# Reading a nanobody against an SCP2 domain-containing protein, mutation by mutation

Target, an SCP2 domain-containing protein from Bacillota: MTKESIPSAENFFQEYWKDAKTKEDGLAEELCGTLQFDFRPSEDGVFVIRVENGKLLPLERTAVPNPTMSIRVGFPDFYKVKIGEEKFWKLLLFRKVKISGDKSFTKNFAAAGIN

Starting nanobody, numbered sequentially along the chain: QVQLQESGGGLVQAGGSLRLSCAASERTKGIVAIGWFRQGPGKEREFAAAINLRGGRTYYADSVKGRFTISRDNDKNTVYLQMNSLKPDDTAVYYCAAIVKTSDELNLFLPYEMYWGQGTQVTVSS

Structure prediction before any mutation:
């Protein structure tokens, strides 16, 4: 077994959110915003991580009108980047990912150790 | 901010050759890759070729493999696209693009920026 199968987007984000929740104390107390992962038109759909006053709210599946930051990509490519099988800059170069909104928003997550 | 200067476009007959150049500004730091894209009449902009500036690995669209060669100047952030055996279908505006890494954050959220040149016209006549 040299390579793990790709998990469902739902299972991946439930585990991601669970781990992120354990690290929320590292977020700035006043932080508010929405980080959207948009895998449409695929059936994987949309996942939104909402922060209010430095706290993570339950994981959302409904796209928001003006997310603080949005990442549009196919879930298989996204997962390959997460496990080191693909480089994010290649997705940008080949125009397989689109990032919109405030790109610095993810620095708040990184500062809390939410990766 | 990265500034990219393309040159070398022009009019050429089918079967001919052209060499495009893309020079990045000398103040540009963190360039990871430089590539060429093209947009033909009534078409969307499409990938043609790219080079990773660290390892020198090259990438080509199937439509140009064997005819186009991307290379770099060893001493500069200048990249060349040698276009041989040109066909009328190669007629397009060719854009240079650079991927720049601005910090060493997480792979998923690493801040990368993509900068575009103004484009250079290549016209291949029958």
């Amino acid at each position: 077994m040299t390579k793990e199968s790709i998990p469902s987007a739902e299972n991946f984000f439930q585990e991601y959110w669970k781990d992120a929740k354990t690290k929320e104390d590292g977020l700035a107390e006043e932080l508010c915003g929405t980080l959207q992962f948009d895998f449409r038109p695929s059936e994987d759909g949309v996942f939104v991580i909402r922060v209010e006053n430095g706290k993570l709210l339950p994981l959302e599946r409904t796209a928001v009108p003006n997310p603080t930051m949005s990442i549009r990509v196919g879930f298989p490519d996204f997962y390959k980047v997460k496990i080191g099988e693909e480089k994010f800059w290649k997705l940008l170069l080949f125009r397989k990912v689109k990032i919109s909104g405030d790109k610095s928003f993810t620095k708040n997550f990184a500062a809390a150790g939410i990766n | 901010q990265v500034q990219l200067q393309e040159s070398g476009g022009g009019l050429v007959q089918a079967g001919g050759s052209l060499r495009l150049s893309c020079a990045a500004s000398e103040r540009t730091k963190g360039i990871v890759a430089i590539g060429w894209f093209r947009q033909g009449p009534g078409k969307e902009r499409e990938f043609a070729a790219a080079i990773n500036l660290r390892g020198g690995r090259t990438y080509y669209a199937d439509s140009v493999k064997g005819r186009f060669t991307i290379s770099r100047d060893n001493d500069k952030n200048t990249v060349y696209l040698q276009m041989n055996s040109l066909k009328p279908d190669d007629t397009a505006v060719y854009y240079c693009a650079a991927i720049v890494k601005t910090s060493d954050e997480l792979n998923l959220f690493l801040p990368y920026e993509m900068y575009w040149g103004q484009g250079t016209q290549v016209t291949v006549s029958s």

Nothing here was made or tested in a laboratory: the structures and the effects on binding are all predictions.

## E105P

Q: Glu105 sits in the nanobody's CDR3 and lies against Lys107, in a target helix. The mutation E105P puts proline there. What happens when an acidic side chain beside a lysine gives way to a small, uncharged one?

A: The mutant is a poorer predicted binder than the starting design, which remains the best design so far. The modelled placement of Pro105 is too uncertain to assign it any contact. A likely reason is charge: glutamate suits a positive lysine, and proline has no charge to offer.

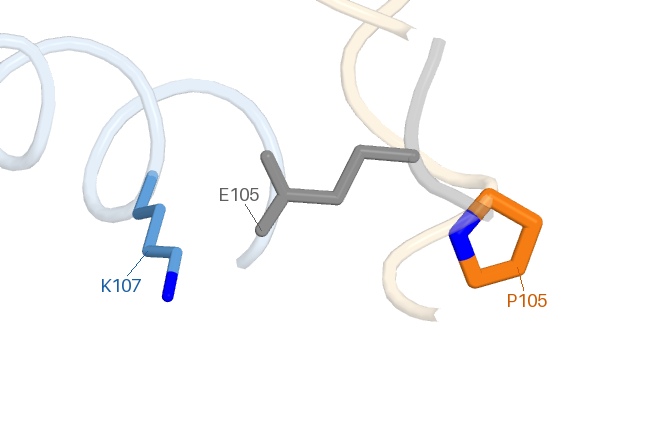
E105P beside target Lys107, with the old side chain in gray, the new one in orange and the target residue in blue. In every panel, a dashed line is a polar contact in that particular model; the text follows the consensus of the predictions, so the two can differ.

## A33P

Q: Ala33, in CDR1, touches the target's Trp89, a large aromatic residue on a helix. The mutation A33P keeps the position nonpolar but adds bulk. Does the surface accept it?

A: It is predicted to improve binding, and the mutant becomes the best design so far. Pro33 still touches Trp89, and the nanobody's Tyr59 now reaches Trp89 too. Met114 loses its contact with Leu93. Arg45 no longer sits close to the target's Arg95, and easing that repulsion between like charges may be part of the gain.

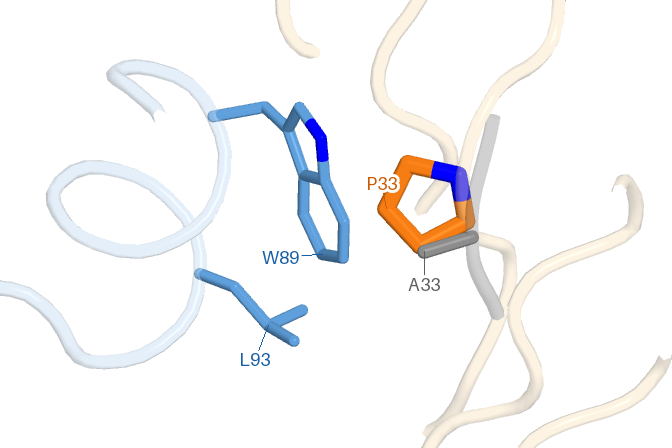
A33P, drawn with target residues Trp89 and Leu93.

## F109Y/P111K

Q: Two CDR3 residues change together. Phe109 touches Phe37 and Ile71, both on target strands, while Pro111 has no steady contact with the target. F109Y adds a hydroxyl to an aromatic ring; P111K adds a positive charge. What does the pair do?

A: The double mutant is computed to be highly favorable, and it is carried forward. Tyr109 now touches Met69, Ile71, Ile99 and Thr106, and its backbone hydrogen-bonds to Lys103. Nearby, Leu108 gains Val81 and Phe88, and Leu110 gains Ser104. Lys111 still finds no steady contact. Tyrosine, both aromatic and polar, probably suits a patch that mixes nonpolar residues with a threonine, but the two mutations were not tried apart.

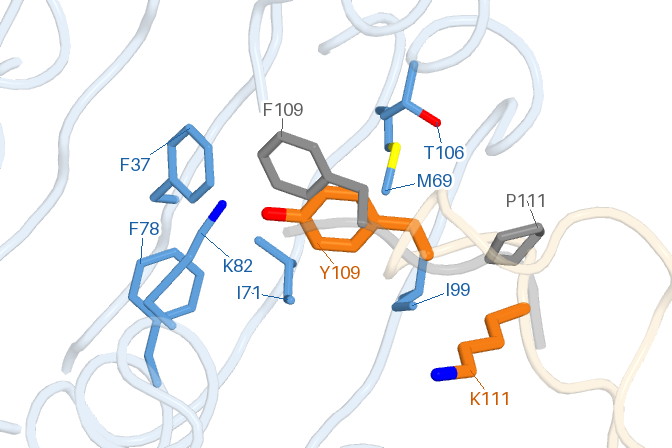
F109Y/P111K, drawn with target residues Phe37, Met69, Ile71, Phe78, Lys82, Ile99 and Thr106.

## L110E

Q: Leu110, in CDR3, lies against Lys103, Ser104 and Lys107 on a target helix. With two lysines nearby, L110E looks like an invitation to a salt bridge. Does it pay?

A: No: the mutant is a far poorer predicted binder, and the best design so far stands. The salt bridge does form in the model, to Lys107, and the Glu110 side chain also hydrogen-bonds to the backbone of Ser104. Even so, Leu108 loses its contact with Val81. The new polar contacts probably do not repay the loss of a nonpolar side chain here.

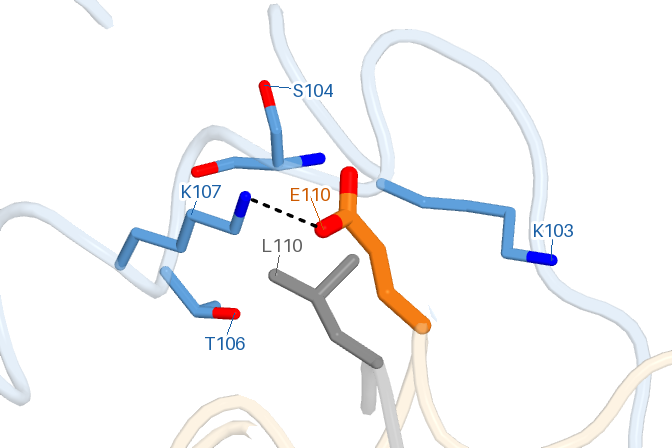
L110E, drawn with target residues Lys103, Ser104, Thr106 and Lys107.

## P33I/Y109W

Q: Pro33 in CDR1 touches Trp89 and Leu93. Tyr109 in CDR3 touches Met69, Ile71, Ile99 and Thr106, with a backbone hydrogen bond to Lys103. P33I and Y109W both put in larger nonpolar side chains. Is bigger better?

A: The pair is predicted to impair binding, so it is not kept. Ile33 holds the same two contacts. Trp109 keeps Ile71 and Ile99 and gains Phe78 and Phe88, but loses Met69, Thr106 and the hydrogen bond. Val32, Leu108 and Leu110 each lose a contact as well. Tryptophan may simply be too large for this site, though the pair does not show which mutation does the harm.

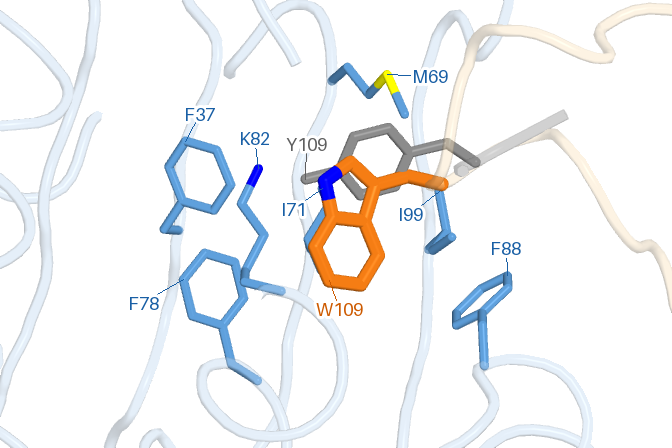
Y109W, drawn with target residues Phe37, Met69, Ile71, Phe78, Lys82, Phe88 and Ile99.

## N52Q/D104E

Q: Asn52 in CDR2 touches Trp89, and Asp104 in CDR3 only grazes Lys107. N52Q and D104E each lengthen a side chain while keeping its chemical character. Can so modest a change matter?

A: This mutant is a better predicted binder and becomes the best design so far. Gln52 keeps its contact with Trp89, while Glu104 forms a salt bridge with Lys107. The longer acidic side chain plausibly helps by reaching the lysine, but the share owed to each mutation is unknown.

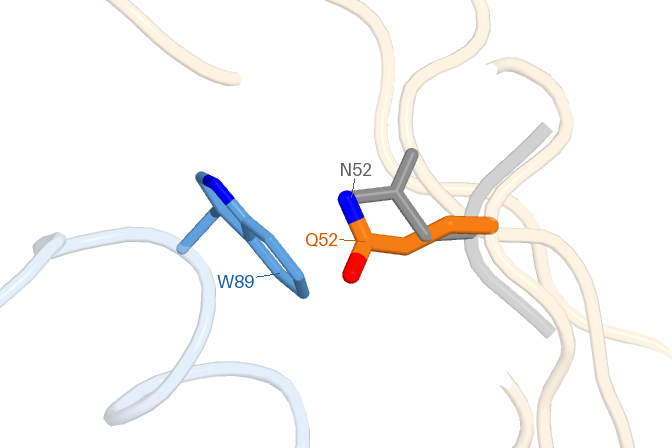
N52Q, drawn with target residue Trp89.

## E113Y

Q: Glu113, near the end of CDR3, forms a salt bridge with the target's Lys103. E113Y trades that charge for an aromatic ring. Can tyrosine stand in?

A: The mutation is computed to be strongly unfavorable, and the best design so far is unchanged. Tyr113 has no reliably modelled position. The simplest explanation is the lost negative charge, which leaves Lys103 without its partner.

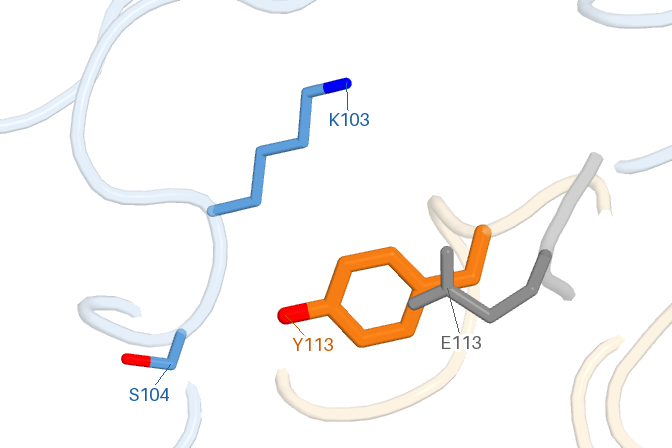
E113Y, drawn with target residues Lys103 and Ser104.

## P33L/I99L

Q: Pro33 touches Trp89, and Ile99, in CDR3, touches Trp89, Leu92 and Leu93 along the same target helix. P33L and I99L keep both positions nonpolar. Is being nonpolar enough?

A: Apparently not, since this double mutant is predicted to impair binding badly and is dropped. Leu33 touches Trp89 and Leu93, but Leu99 keeps only Trp89. Val32 and Gln52 also lose Trp89, although Asn107 gains a hydrogen bond to the backbone of Thr106. Shape probably matters here as well as polarity, but the two changes cannot be separated.

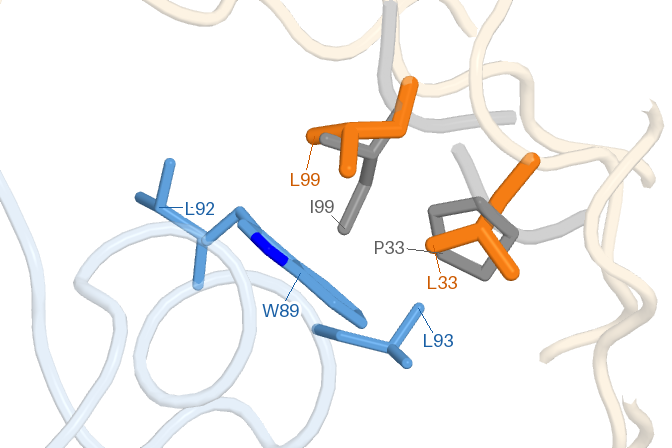
P33L/I99L, drawn with target residues Trp89, Leu92 and Leu93.

## P33F/L108R

Q: Pro33 touches Trp89; Leu108, in CDR3, touches Val81 and Phe88. P33F brings in an aromatic ring and L108R a long positive side chain. How does the target receive them?

A: Poorly, by the model's account: the mutant is a far poorer predicted binder, and the best design so far remains. Phe33 still touches Trp89. Arg108 keeps Val81 and hydrogen-bonds to the backbone of Val81 and Lys82, but gives up Phe88. Tyr109 turns to Val81 and Lys82, while Val32 and Gln52 lose Trp89. A positive charge near Lys82, where a nonpolar side chain had been, is a plausible cost, though Phe33 may share the blame.

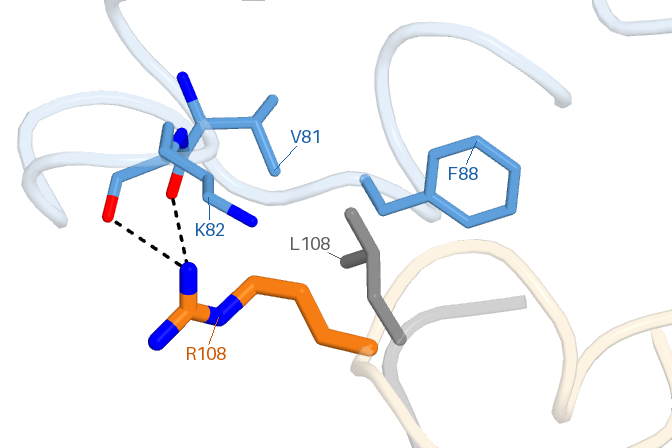
L108R, drawn with target residues Val81, Lys82 and Phe88.

## A50W

Q: Ala50, a small CDR2 residue, touches Leu93. A50W replaces it with the largest natural side chain. Does more surface mean more binding?

A: The mutation is computed to be very unfavorable, and it goes no further. Trp50 still touches Leu93, but the nanobody's Phe37 and Phe47 no longer do. The likely reason is size: the bulky ring seems to take room that its neighbors were using.

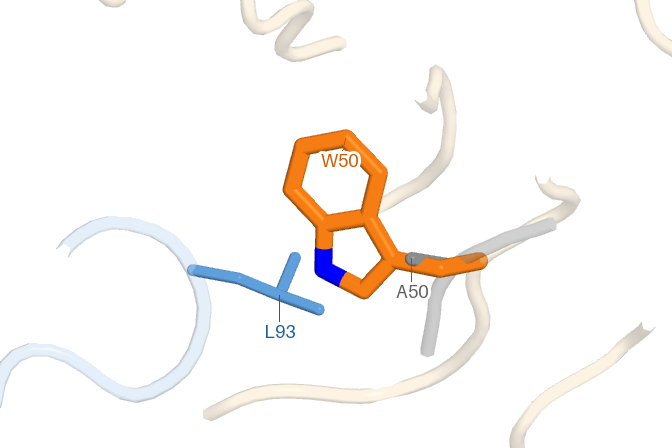
A50W, drawn with target residue Leu93.

## L108I/Y109I

Q: Leu108 touches Val81 and Phe88, and Tyr109 touches Met69, Ile71 and Thr106. L108I is a subtle change of shape; Y109I removes an aromatic ring and its hydroxyl. Does the site notice?

A: The double mutant is predicted to impair binding, and the best design so far holds. Ile108 keeps both contacts. Ile109 loses Thr106 but gains Phe88, Ile99 and Lys103, so its own contacts do not explain the result. Elsewhere, Glu104 loses its salt bridge with Lys107, which may contribute.

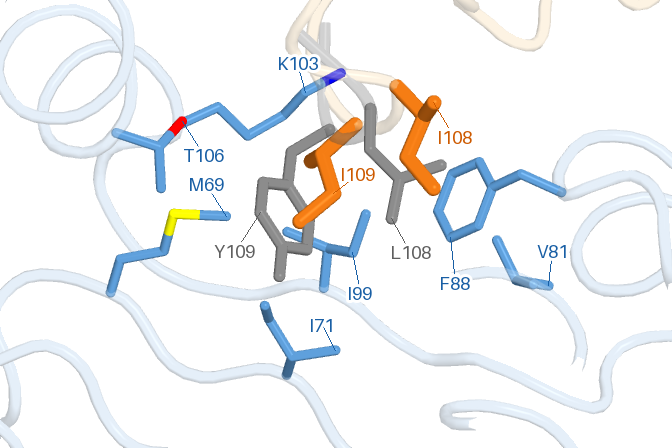
L108I/Y109I, drawn with target residues Met69, Ile71, Val81, Phe88, Ile99, Lys103 and Thr106.

## N107H/Y112F

Q: Asn107 hydrogen-bonds to Thr106, and Tyr112 touches Phe88 and Trp89; both are in CDR3. N107H swaps one polar side chain for another, and Y112F removes only a hydroxyl. Are these safe substitutions?

A: Together they make a far poorer predicted binder, so neither is retained. His107 leaves Thr106 for Lys82 and Asn115, with hydrogen bonds to each, while Phe112 keeps both aromatic contacts. Tyr109 loses Thr106 and Leu110 loses Ser104. These contacts do not settle why the drop is so large.

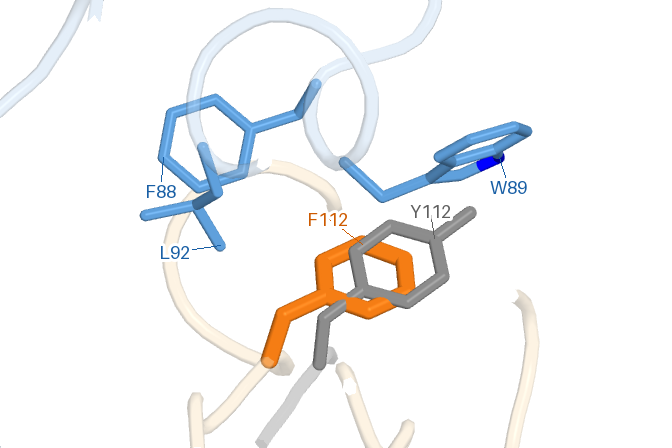
Y112F, drawn with target residues Phe88, Trp89 and Leu92.

## L108F/E113Y

Q: Leu108 touches Val81 and Phe88, and Glu113 holds its salt bridge with Lys103. L108F offers an aromatic ring, alongside E113Y, seen earlier on its own. What does the combination do?

A: It is computed to be strongly unfavorable, leaving the best design so far in place. Neither new side chain has a dependable modelled position. Losing the charge opposite Lys103 probably accounts for much of this, as E113Y alone was also strongly unfavorable, so L108F cannot be judged.

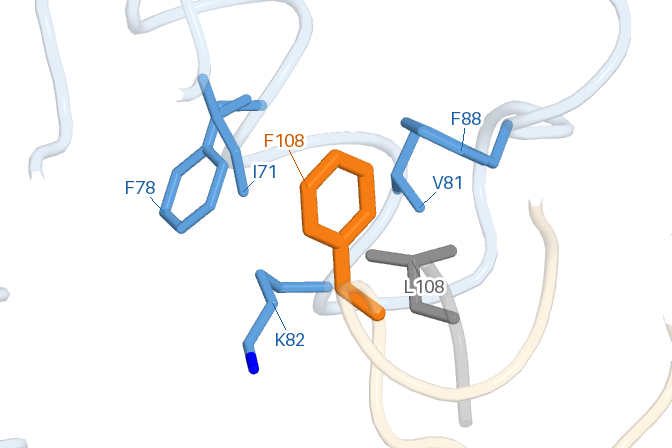
L108F, drawn with target residues Ile71, Phe78, Val81, Lys82 and Phe88.

## Y112N

Q: Tyr112 touches Phe88 and Trp89, two aromatic residues on a target helix. Y112N keeps a polar group but removes the ring. Which part matters?

A: The mutant is predicted to bind far less well, and it is set aside. Asn112 cannot be placed with confidence. Losing the aromatic ring opposite two aromatic target residues is the likely reason.

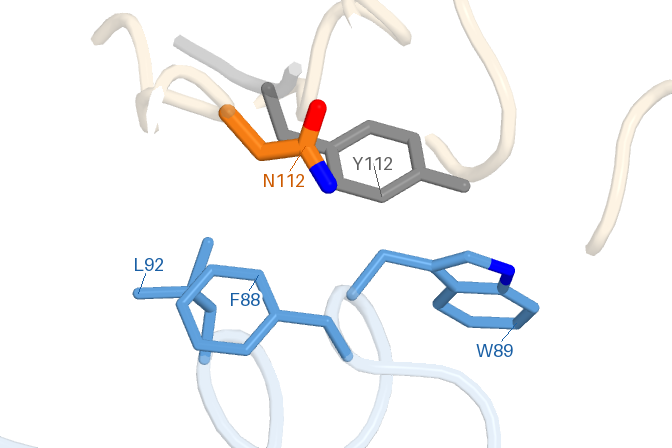
Y112N, drawn with target residues Phe88, Trp89 and Leu92.

## L106I/L110R

Q: Leu106 only brushes Asn115, while Leu110 touches Lys103, Ser104 and Lys107. L106I reshapes a nonpolar side chain; L110R introduces a positive charge. What follows?

A: This mutant is a poorer predicted binder and is not adopted. Ile106 now touches Ala110, but Arg110 keeps only Lys103. Placing a positive charge among lysines is the probable fault, though L106I was not tested separately.

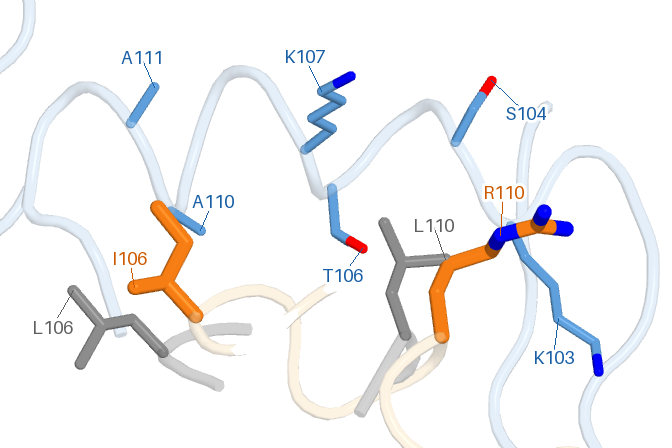
L106I/L110R, drawn with target residues Lys103, Ser104, Thr106, Lys107, Ala110 and Ala111.

## The best design overall

The best design is the N52Q/D104E mutant, which also carries A33P, F109Y and P111K. It is a far better predicted binder than the starting nanobody.

Final nanobody: QVQLQESGGGLVQAGGSLRLSCAASERTKGIVPIGWFRQGPGKEREFAAAIQLRGGRTYYADSVKGRFTISRDNDKNTVYLQMNSLKPDDTAVYYCAAIVKTSEELNLYLKYEMYWGQGTQVTVSS

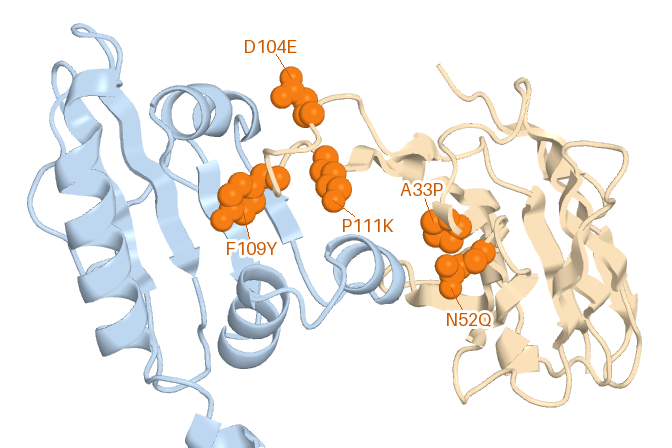
The whole final complex, with the target in pale blue, the nanobody in pale orange and the side chains that differ from the start as orange spheres.

## What this target wants from a binder

The predictions favor a nonpolar and aromatic core flanked by acidic residues. Around the target's Trp89, they favor proline at 33 and tyrosine at 112, where asparagine alone is strongly unfavorable. Ile99 spans Trp89, Leu92 and Leu93; leucine there fared badly, but only alongside P33L. Position 50 should stay small, because tryptophan costs its neighbors their contacts.

At 109, tyrosine is the best choice seen, although every change there came with a partner. Leucine is favored at 110, where glutamate failed alone and arginine failed in a pair. It also looks sensible at 108, with less certainty.

The target's lysines call for negative charge in the right places: Glu113 for Lys103, and probably Glu104 for Lys107. What to avoid is extra positive charge near those lysines, bulk where space is tight, and the assumption that a new hydrogen bond or salt bridge must repay a lost nonpolar contact.